User: The target is the bacterial CRISPR-associated endoribonuclease Cas2: MYVIITYDVGEKRVGKVCRKLKEYLTWTQNSVFEGEISKTQLLKCLAELERIIISNEDSVYFYEVNNPRHIKKKVMGVEKSFEELFL

The starting design is a 70-residue minibinder: SGKISDLMEVMIEIIEKNKGNYEKGMSLLKEAFDKQFGAGAKDESKEAVKFFRKMFIDVFEELHEEAKNQ

Predicted complex (target, then binder):
Amino acid sequence: MYVIITYDVGEKRVGKVCRKLKEYLTWTQNSVFEGEISKTQLLKCLAELERIIISNEDSVYFYEVNNPRHIKKKVMGVEKSFEELFL
Amino acid sequence: SGKISDLMEVMIEIIEKNKGNYEKGMSLLKEAFDKQFGAGAKDESKEAVKFFRKMFIDVFEELHEEAKNQ
């Protein structure tokens, strides 16, 4: 499945969340990760994030994308990562 | 602990104890899921519950098949 994960996490925890998400997905920009992932790996990822975040302070959003070929990405300003644009 | 972490631990235990019995293992998983995400839970939307239920069922099928091959 293709997912986009965004997060809003406290300063003390944001580094851990970022490092964990890099194990599963591709960094797109600040607080945004995306890529193809299995359901098993997604559950493992979410379970690990649960151990890091504080549920009443932090937010993690995940977006399931049925057909990533329909995502058309455009950049205004400086481009952060070149390989994420070759979808 | 959280709901996803707790249920994944239970799912792994169900798989290990029921390697030769898919139907029993799946029934136990669905029961455990319903206990954790049960109807009338105010913290979760119906769409979120349906999504996670489908995900746990599909993951159980995958992990059960892997455990059977060990």
């Amino acid at each position: 499945m293709y997912v986009i994960i965004t997060y809003d996490v406290g300063e003390k925890r944001v580094g851990k969340v970022c490092r964990k998400l890099k194990e599963y997905l591709t960094w797109t920009q600040n607080s945004v990760f995306e890529g193809e992932i299995s359901k098993t790996q997604l559950l493992k990822c979410l379970a690990e994030l649960e151990r890091i975040i504080i549920s009443n302070e932090d937010s993690v959003y995940f977006y399931e994308v049925n057909n990533p070929r329909h995502i058309k990405k455009k950049v205004m300003g400086v481009e952060k990562s070149f390989e994420e644009l070759f979808l | 602990s959280g709901k996803i972490s707790d249920l994944m631990e239970v799912m792994i235990e169900i798989i290990e104890k029921n390697k030769g019995n898919y139907e029993k293992g799946m029934s136990l998983l669905k029961e455990a899921f319903d206990k954790q995400f049960g109807a009338g839970a105010k913290d979760e939307s119906k769409e979120a519950v349906k999504f996670f239920r489908k995900m746990f069922i599909d993951v159980f099928e995958e992990l059960h098949e892997e455990a059977k091959n060990q």

Where does it sit on the target?

Advisor: Mainly along a target helix running through K39 to E50, where the hydrophobic L42, L43, L46 and A47 lie between charged ends. Binder helix 1 contributes K3, I4 and M8, while helix 3 supplies F51, F52, M55, F56, D58, V59 and E62. All structures and outcomes here are computed, not measured in an experiment.

User: What does E44Y do in the binder?

Advisor: Predicted binding is essentially unchanged. E44 is a loop residue with no stable target contact, whereas the tyrosine hydrogen bonds to target E50. The binder also shifts: its G2 and I4 reach target S55 and I53, but I4 loses target A47 and its backbone bond to E50, and binder M8 leaves target L43. Gains and losses may cancel. The starting design remains the parent sequence, on which the next variant is built.

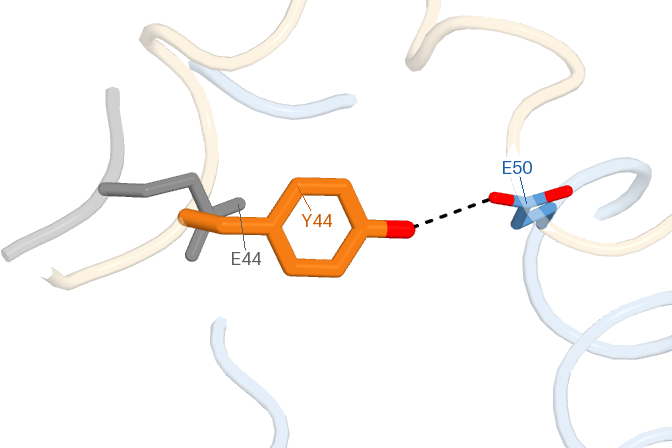
E44Y near target E50, with the old binder overlaid on the new pose, the old side chain gray, the new one orange and the target blue. The close-ups each come from a single predicted structure, whose polar contacts are dashed; the discussion ignores those that don't recur across predictions.

User: And F52I, in helix 3?

Advisor: This substitution improves predicted binding. F52 rests against target L46, while isoleucine has no persistent partner on the target, and binder F51 also loses target F62. The contacts do not explain the gain, though a smaller side chain might let the helix settle more comfortably. F52I enters the parent sequence.

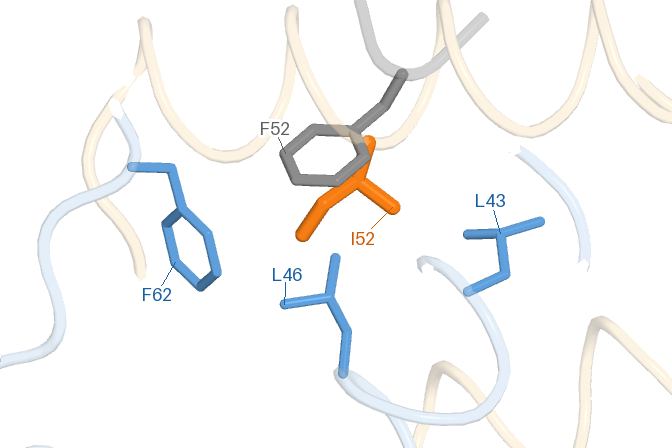
F52I with target L43, L46 and F62.

User: What happens with I4D in helix 1?

Advisor: Predicted binding is sharply reduced. I4 lies against target L46, A47 and E50, and makes a backbone hydrogen bond to E50. With aspartate, the binder cannot be placed reliably. A likely reason is that a negative charge suits neither the hydrophobic patch nor the neighboring glutamate.

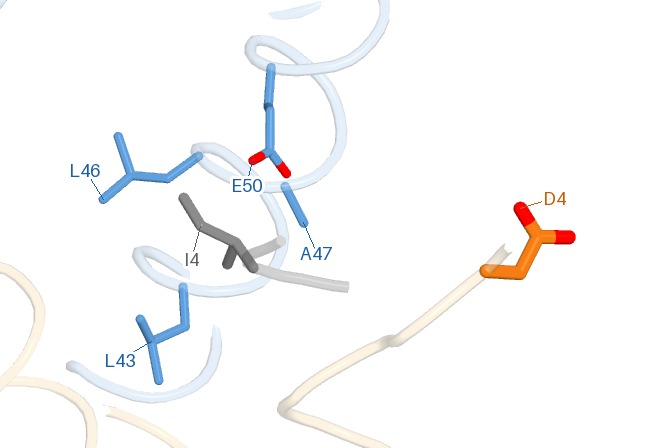
I4D overlaid on the parent pose, with target L43, L46, A47 and E50.

User: How does F51Y fare?

Advisor: It is computed to be unfavorable. In the parent sequence, this helix 3 phenylalanine leans on target E64; tyrosine makes a hydrogen bond to that residue instead. The bond may not repay the cost of taking a hydroxyl group out of water, and F51 stays.

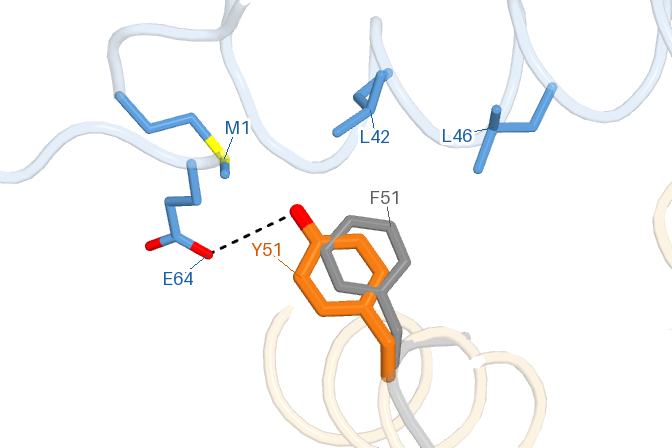
F51Y among target M1, L42, L46 and E64.

User: What about L7M?

Advisor: It causes a large drop in predicted binding. L7, in helix 1, has no lasting contact with the target, yet the methionine variant has no dependable docking arrangement. Perhaps leucine supports the binder's own helix packing, but that is an inference.

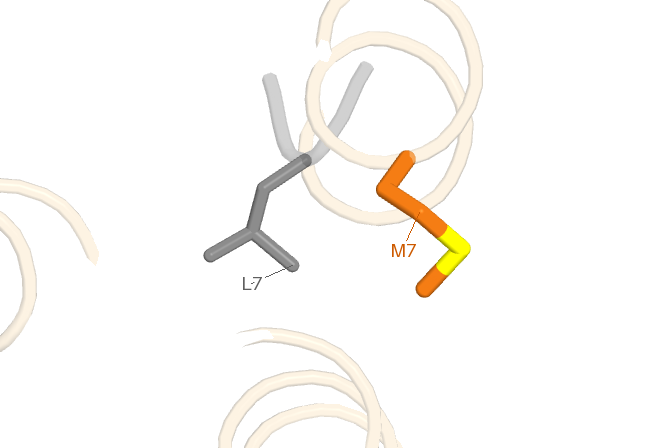
L7M overlaid on the parent pose, with no target residue close enough to draw.

User: And G2N, in the loop before helix 1?

Advisor: This is computed to be strongly unfavorable. G2 only grazes target E50, and with asparagine the binder's placement becomes uncertain. Glycine fits tight spaces and allows unusual backbone angles, either of which could matter here.

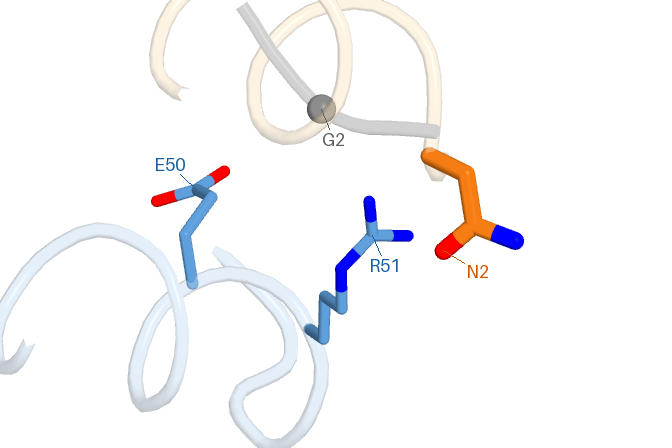
G2N beside target E50 and R51.

User: What does M55L do?

Advisor: Predicted binding is improved. Both side chains reach from helix 3 to target K39, L42 and L43, and with leucine, binder F51 regains target F62. Leucine is branched and less flexible than methionine, so it may fill the same hydrophobic space while giving up less freedom. The parent sequence now carries F52I+M55L.

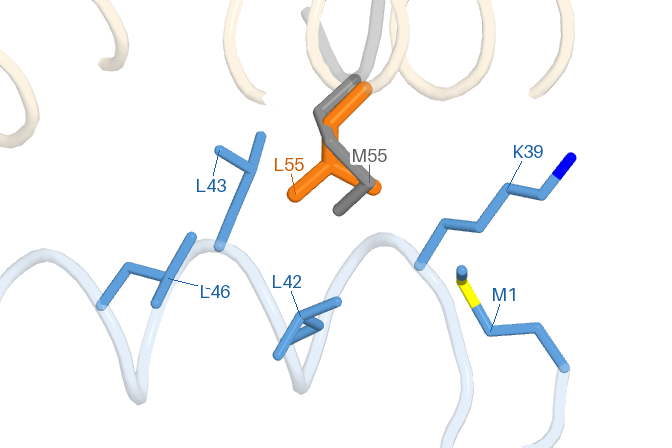
M55L with target M1, K39, L42, L43 and L46.

User: What about E44Y on this parent sequence?

Advisor: Here it is computed to be favorable. Tyrosine again hydrogen bonds to target E50, where glutamate has no stable contact. This time the binder holds its pose, its D43 gains a hydrogen bond to target S55, and its F51 meets target M1. The helix 3 substitutions may let the loop engage without displacing helix 1, so the value of a substitution can depend on its background. The parent sequence becomes E44Y+F52I+M55L.

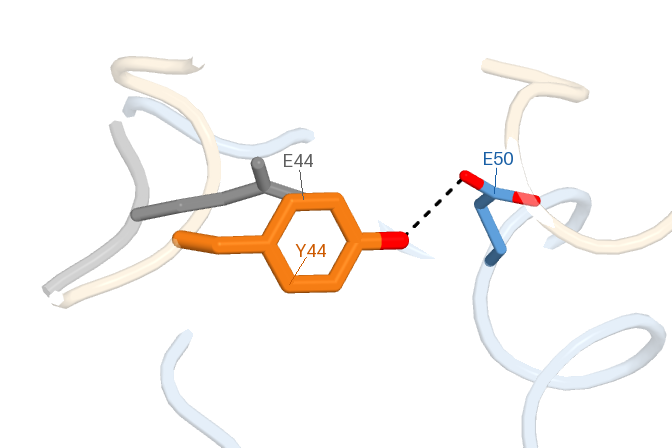
E44Y and target E50.

User: How does I4H compare?

Advisor: Predicted binding falls steeply. Histidine gives up isoleucine's seat on target L46 and A47 and only brushes E50 and I53. The binder shifts, its M8 sliding from target L43 and K44 to L46 and A47, and its L7 replacing K3 in a backbone bond to target E50. The polar ring appears to be a poor anchor for this patch.

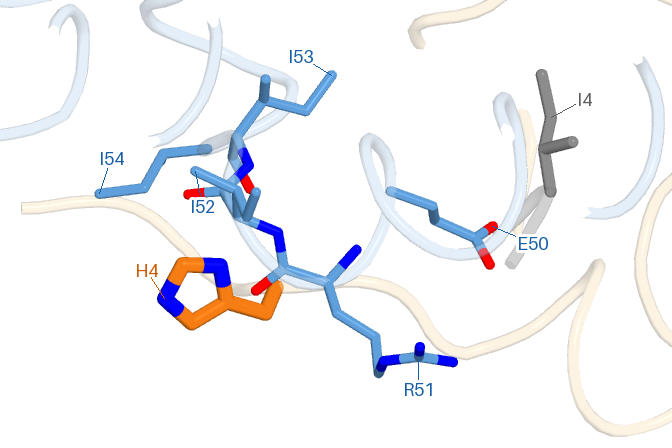
I4H with target E50 through I54, the old binder overlaid on the new pose.

User: And M11R, further along helix 1?

Advisor: It leaves predicted binding about level. Methionine and arginine both just skim target L43. Binder M8 loses target L43 and K44 with no evident net cost. Position 11 seems peripheral enough for a flexible, charged side chain, but the substitution is not carried forward.

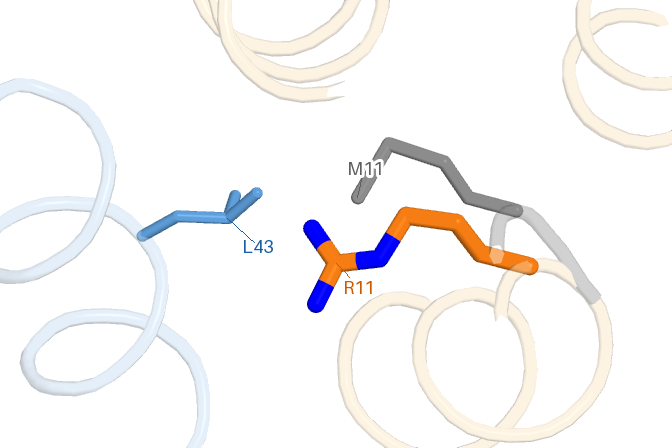
M11R near target L43.

User: What does I4F give?

Advisor: A large reduction in predicted binding. Phenylalanine keeps the contacts with target L46, A47 and E50, including the backbone bond, and adds L43, while binder S5 hydrogen bonds to target R51. Those contacts do not account for the loss. The ring may be too bulky to sit well, which suggests that hydrophobicity alone is not enough.

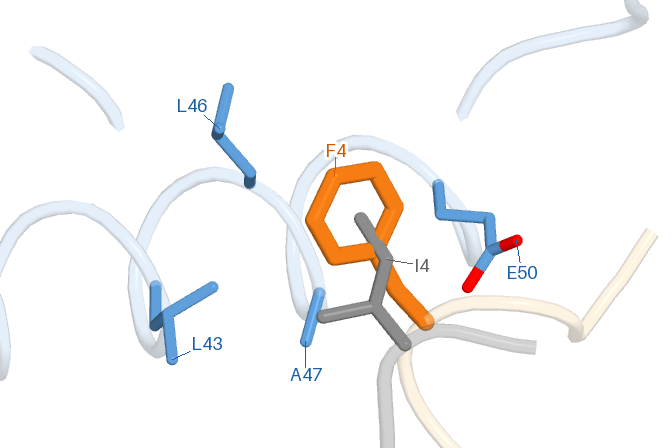
I4F against target L43, L46, A47 and E50.

User: And its neighbor, with S5W?

Advisor: The computed effect is neutral. Serine lightly touches target A47 and E50, whereas tryptophan lies across A47 and R51, and binder I4 picks up target L43. Covering more of this edge brings no clear benefit, so S5 stays.

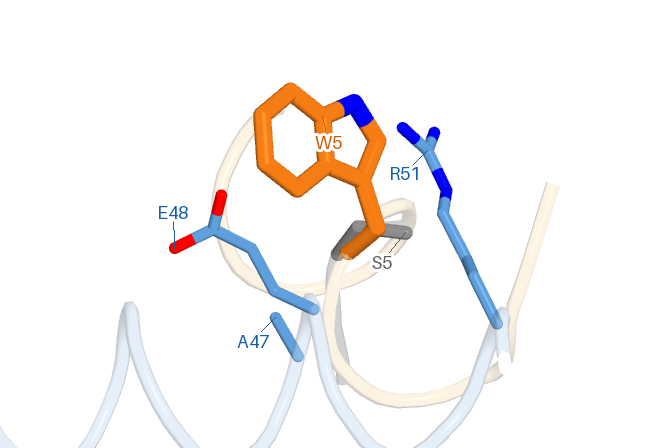
S5W with target A47, E48 and R51.

User: What about N21D?

Advisor: Predicted binding hardly moves. Neither residue engages the target from this binder loop, so the added charge probably just faces solvent. The parent sequence keeps N21.

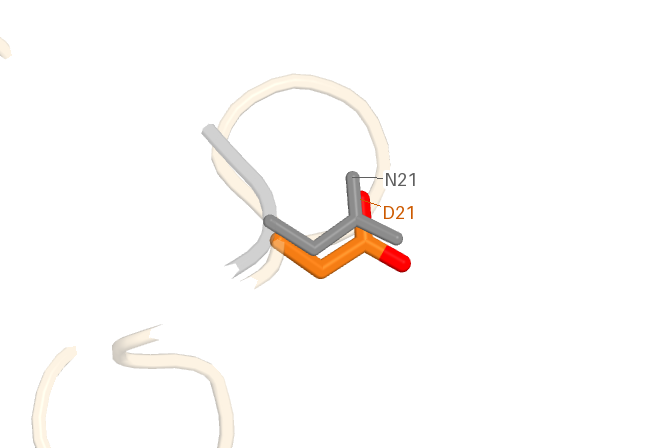
N21D, with no target residue near enough to show.

User: How does F56I fare in helix 3?

Advisor: It is computed to make little difference. Isoleucine contacts target L43 as phenylalanine does, and binder I4 now reaches that leucine too. An aromatic ring seems unnecessary here, although F56 is retained.

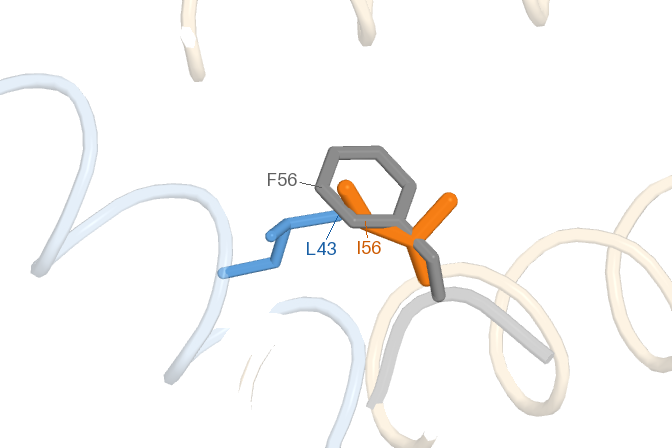
F56I beside target L43.

User: And S1F, at the binder's N terminus?

Advisor: Predicted binding is reduced. Serine has no settled contact, while phenylalanine rests on target S55, and binder S5 gains a hydrogen bond to target R51. The added contacts leave the decline unexplained; possibly a large hydrophobic group is poorly matched to this polar spot.

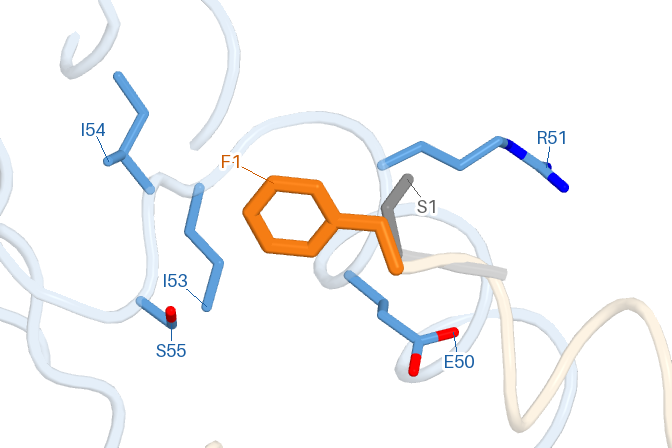
S1F with target E50, R51, I53, I54 and S55.

User: What happens with I4L?

Advisor: Predicted binding is about the same. Leucine preserves the packing against target L46, A47 and E50 and the backbone bond to E50. Set beside aspartate, histidine and phenylalanine, it suggests that the site prefers a medium-sized aliphatic side chain. I4 remains in the parent sequence.

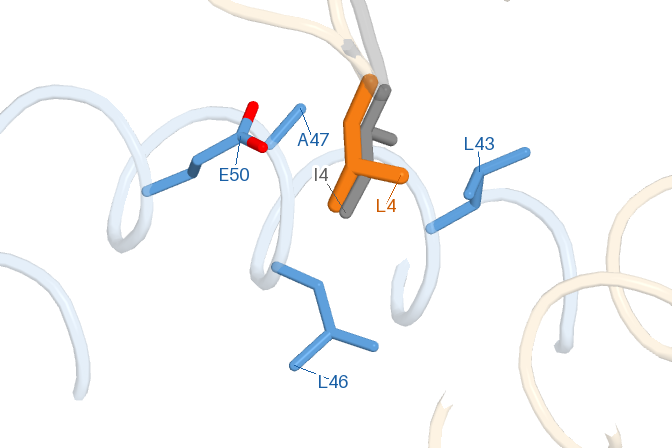
I4L against target L43, L46, A47 and E50.

User: What does F56D do?

Advisor: It is computed to be highly unfavorable. F56 covers target L43, and the aspartate variant yields no trustworthy pose. Since isoleucine is tolerated, the likely problem is putting a charge where a hydrophobic group belongs, more than losing the ring.

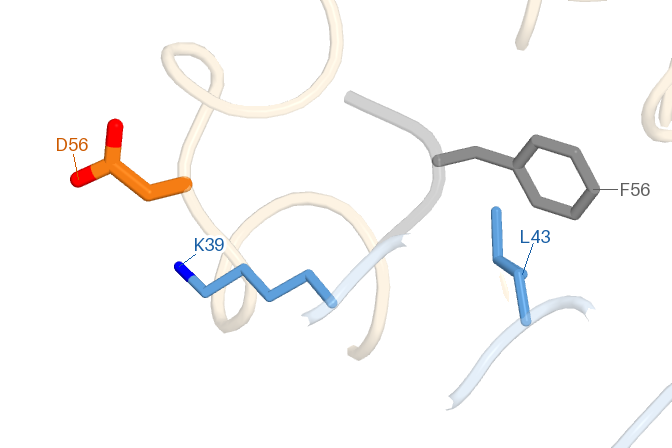
F56D overlaid on the parent pose, with target K39 and L43.

User: And M11Y?

Advisor: This variant has reduced predicted binding. Tyrosine loses methionine's glancing contact with target L43. Around target E50, binder K3 trades its backbone hydrogen bond for packing, and binder S5 gains hydrogen bonds. As flexible arginine is tolerated, the rigid ring may be disturbing how helix 1 sits. M11 is kept.

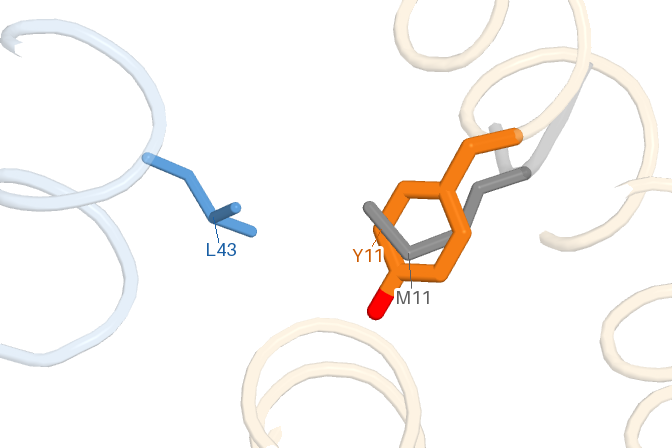
M11Y near target L43.

User: Which design comes out best overall?

Advisor: The one carrying E44Y+F52I+M55L: SGKISDLMEVMIEIIEKNKGNYEKGMSLLKEAFDKQFGAGAKDYSKEAVKFIRKLFIDVFEELHEEAKNQ

Its predicted binding is greatly improved over the start, and its interface is modelled with confidence.

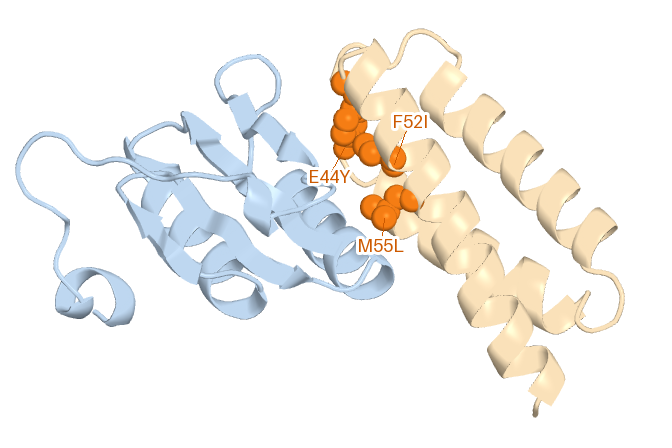
The whole final complex, with the target pale blue, the binder pale orange and the side chains of E44Y+F52I+M55L as orange spheres.

User: What does this target want from a binder?

Advisor: The predictions favor well-fitted hydrophobic side chains along the target helix, with polar contacts at either end. Binder position 4 does best with isoleucine or leucine against target L46 and A47. In helix 3, they favor leucine over methionine at 55, against target K39, L42 and L43; phenylalanine or isoleucine at 56, on target L43; isoleucine over phenylalanine at 52; and phenylalanine over tyrosine at 51, against target M1, L42 and E64.

At one end, target E50 takes backbone hydrogen bonds from binder K3 and I4. It also bonds to binder Y44, which is computed to help once I52 and L55 are present, while binder D43 bonds to target S55. At the other end, binder D58 forms a salt bridge with target K39. Binder M8 and V59 add packing on target L43, though no variant tests them, D43 or D58 directly.

The predictions disfavor aspartate at binder positions 4 and 56, histidine or phenylalanine at 4, and the aromatic substitutions S1F and M11Y. They also favor keeping G2 and L7, despite how little those residues touch the target. Extra contacts alone are a poor guide to predicted binding at this site.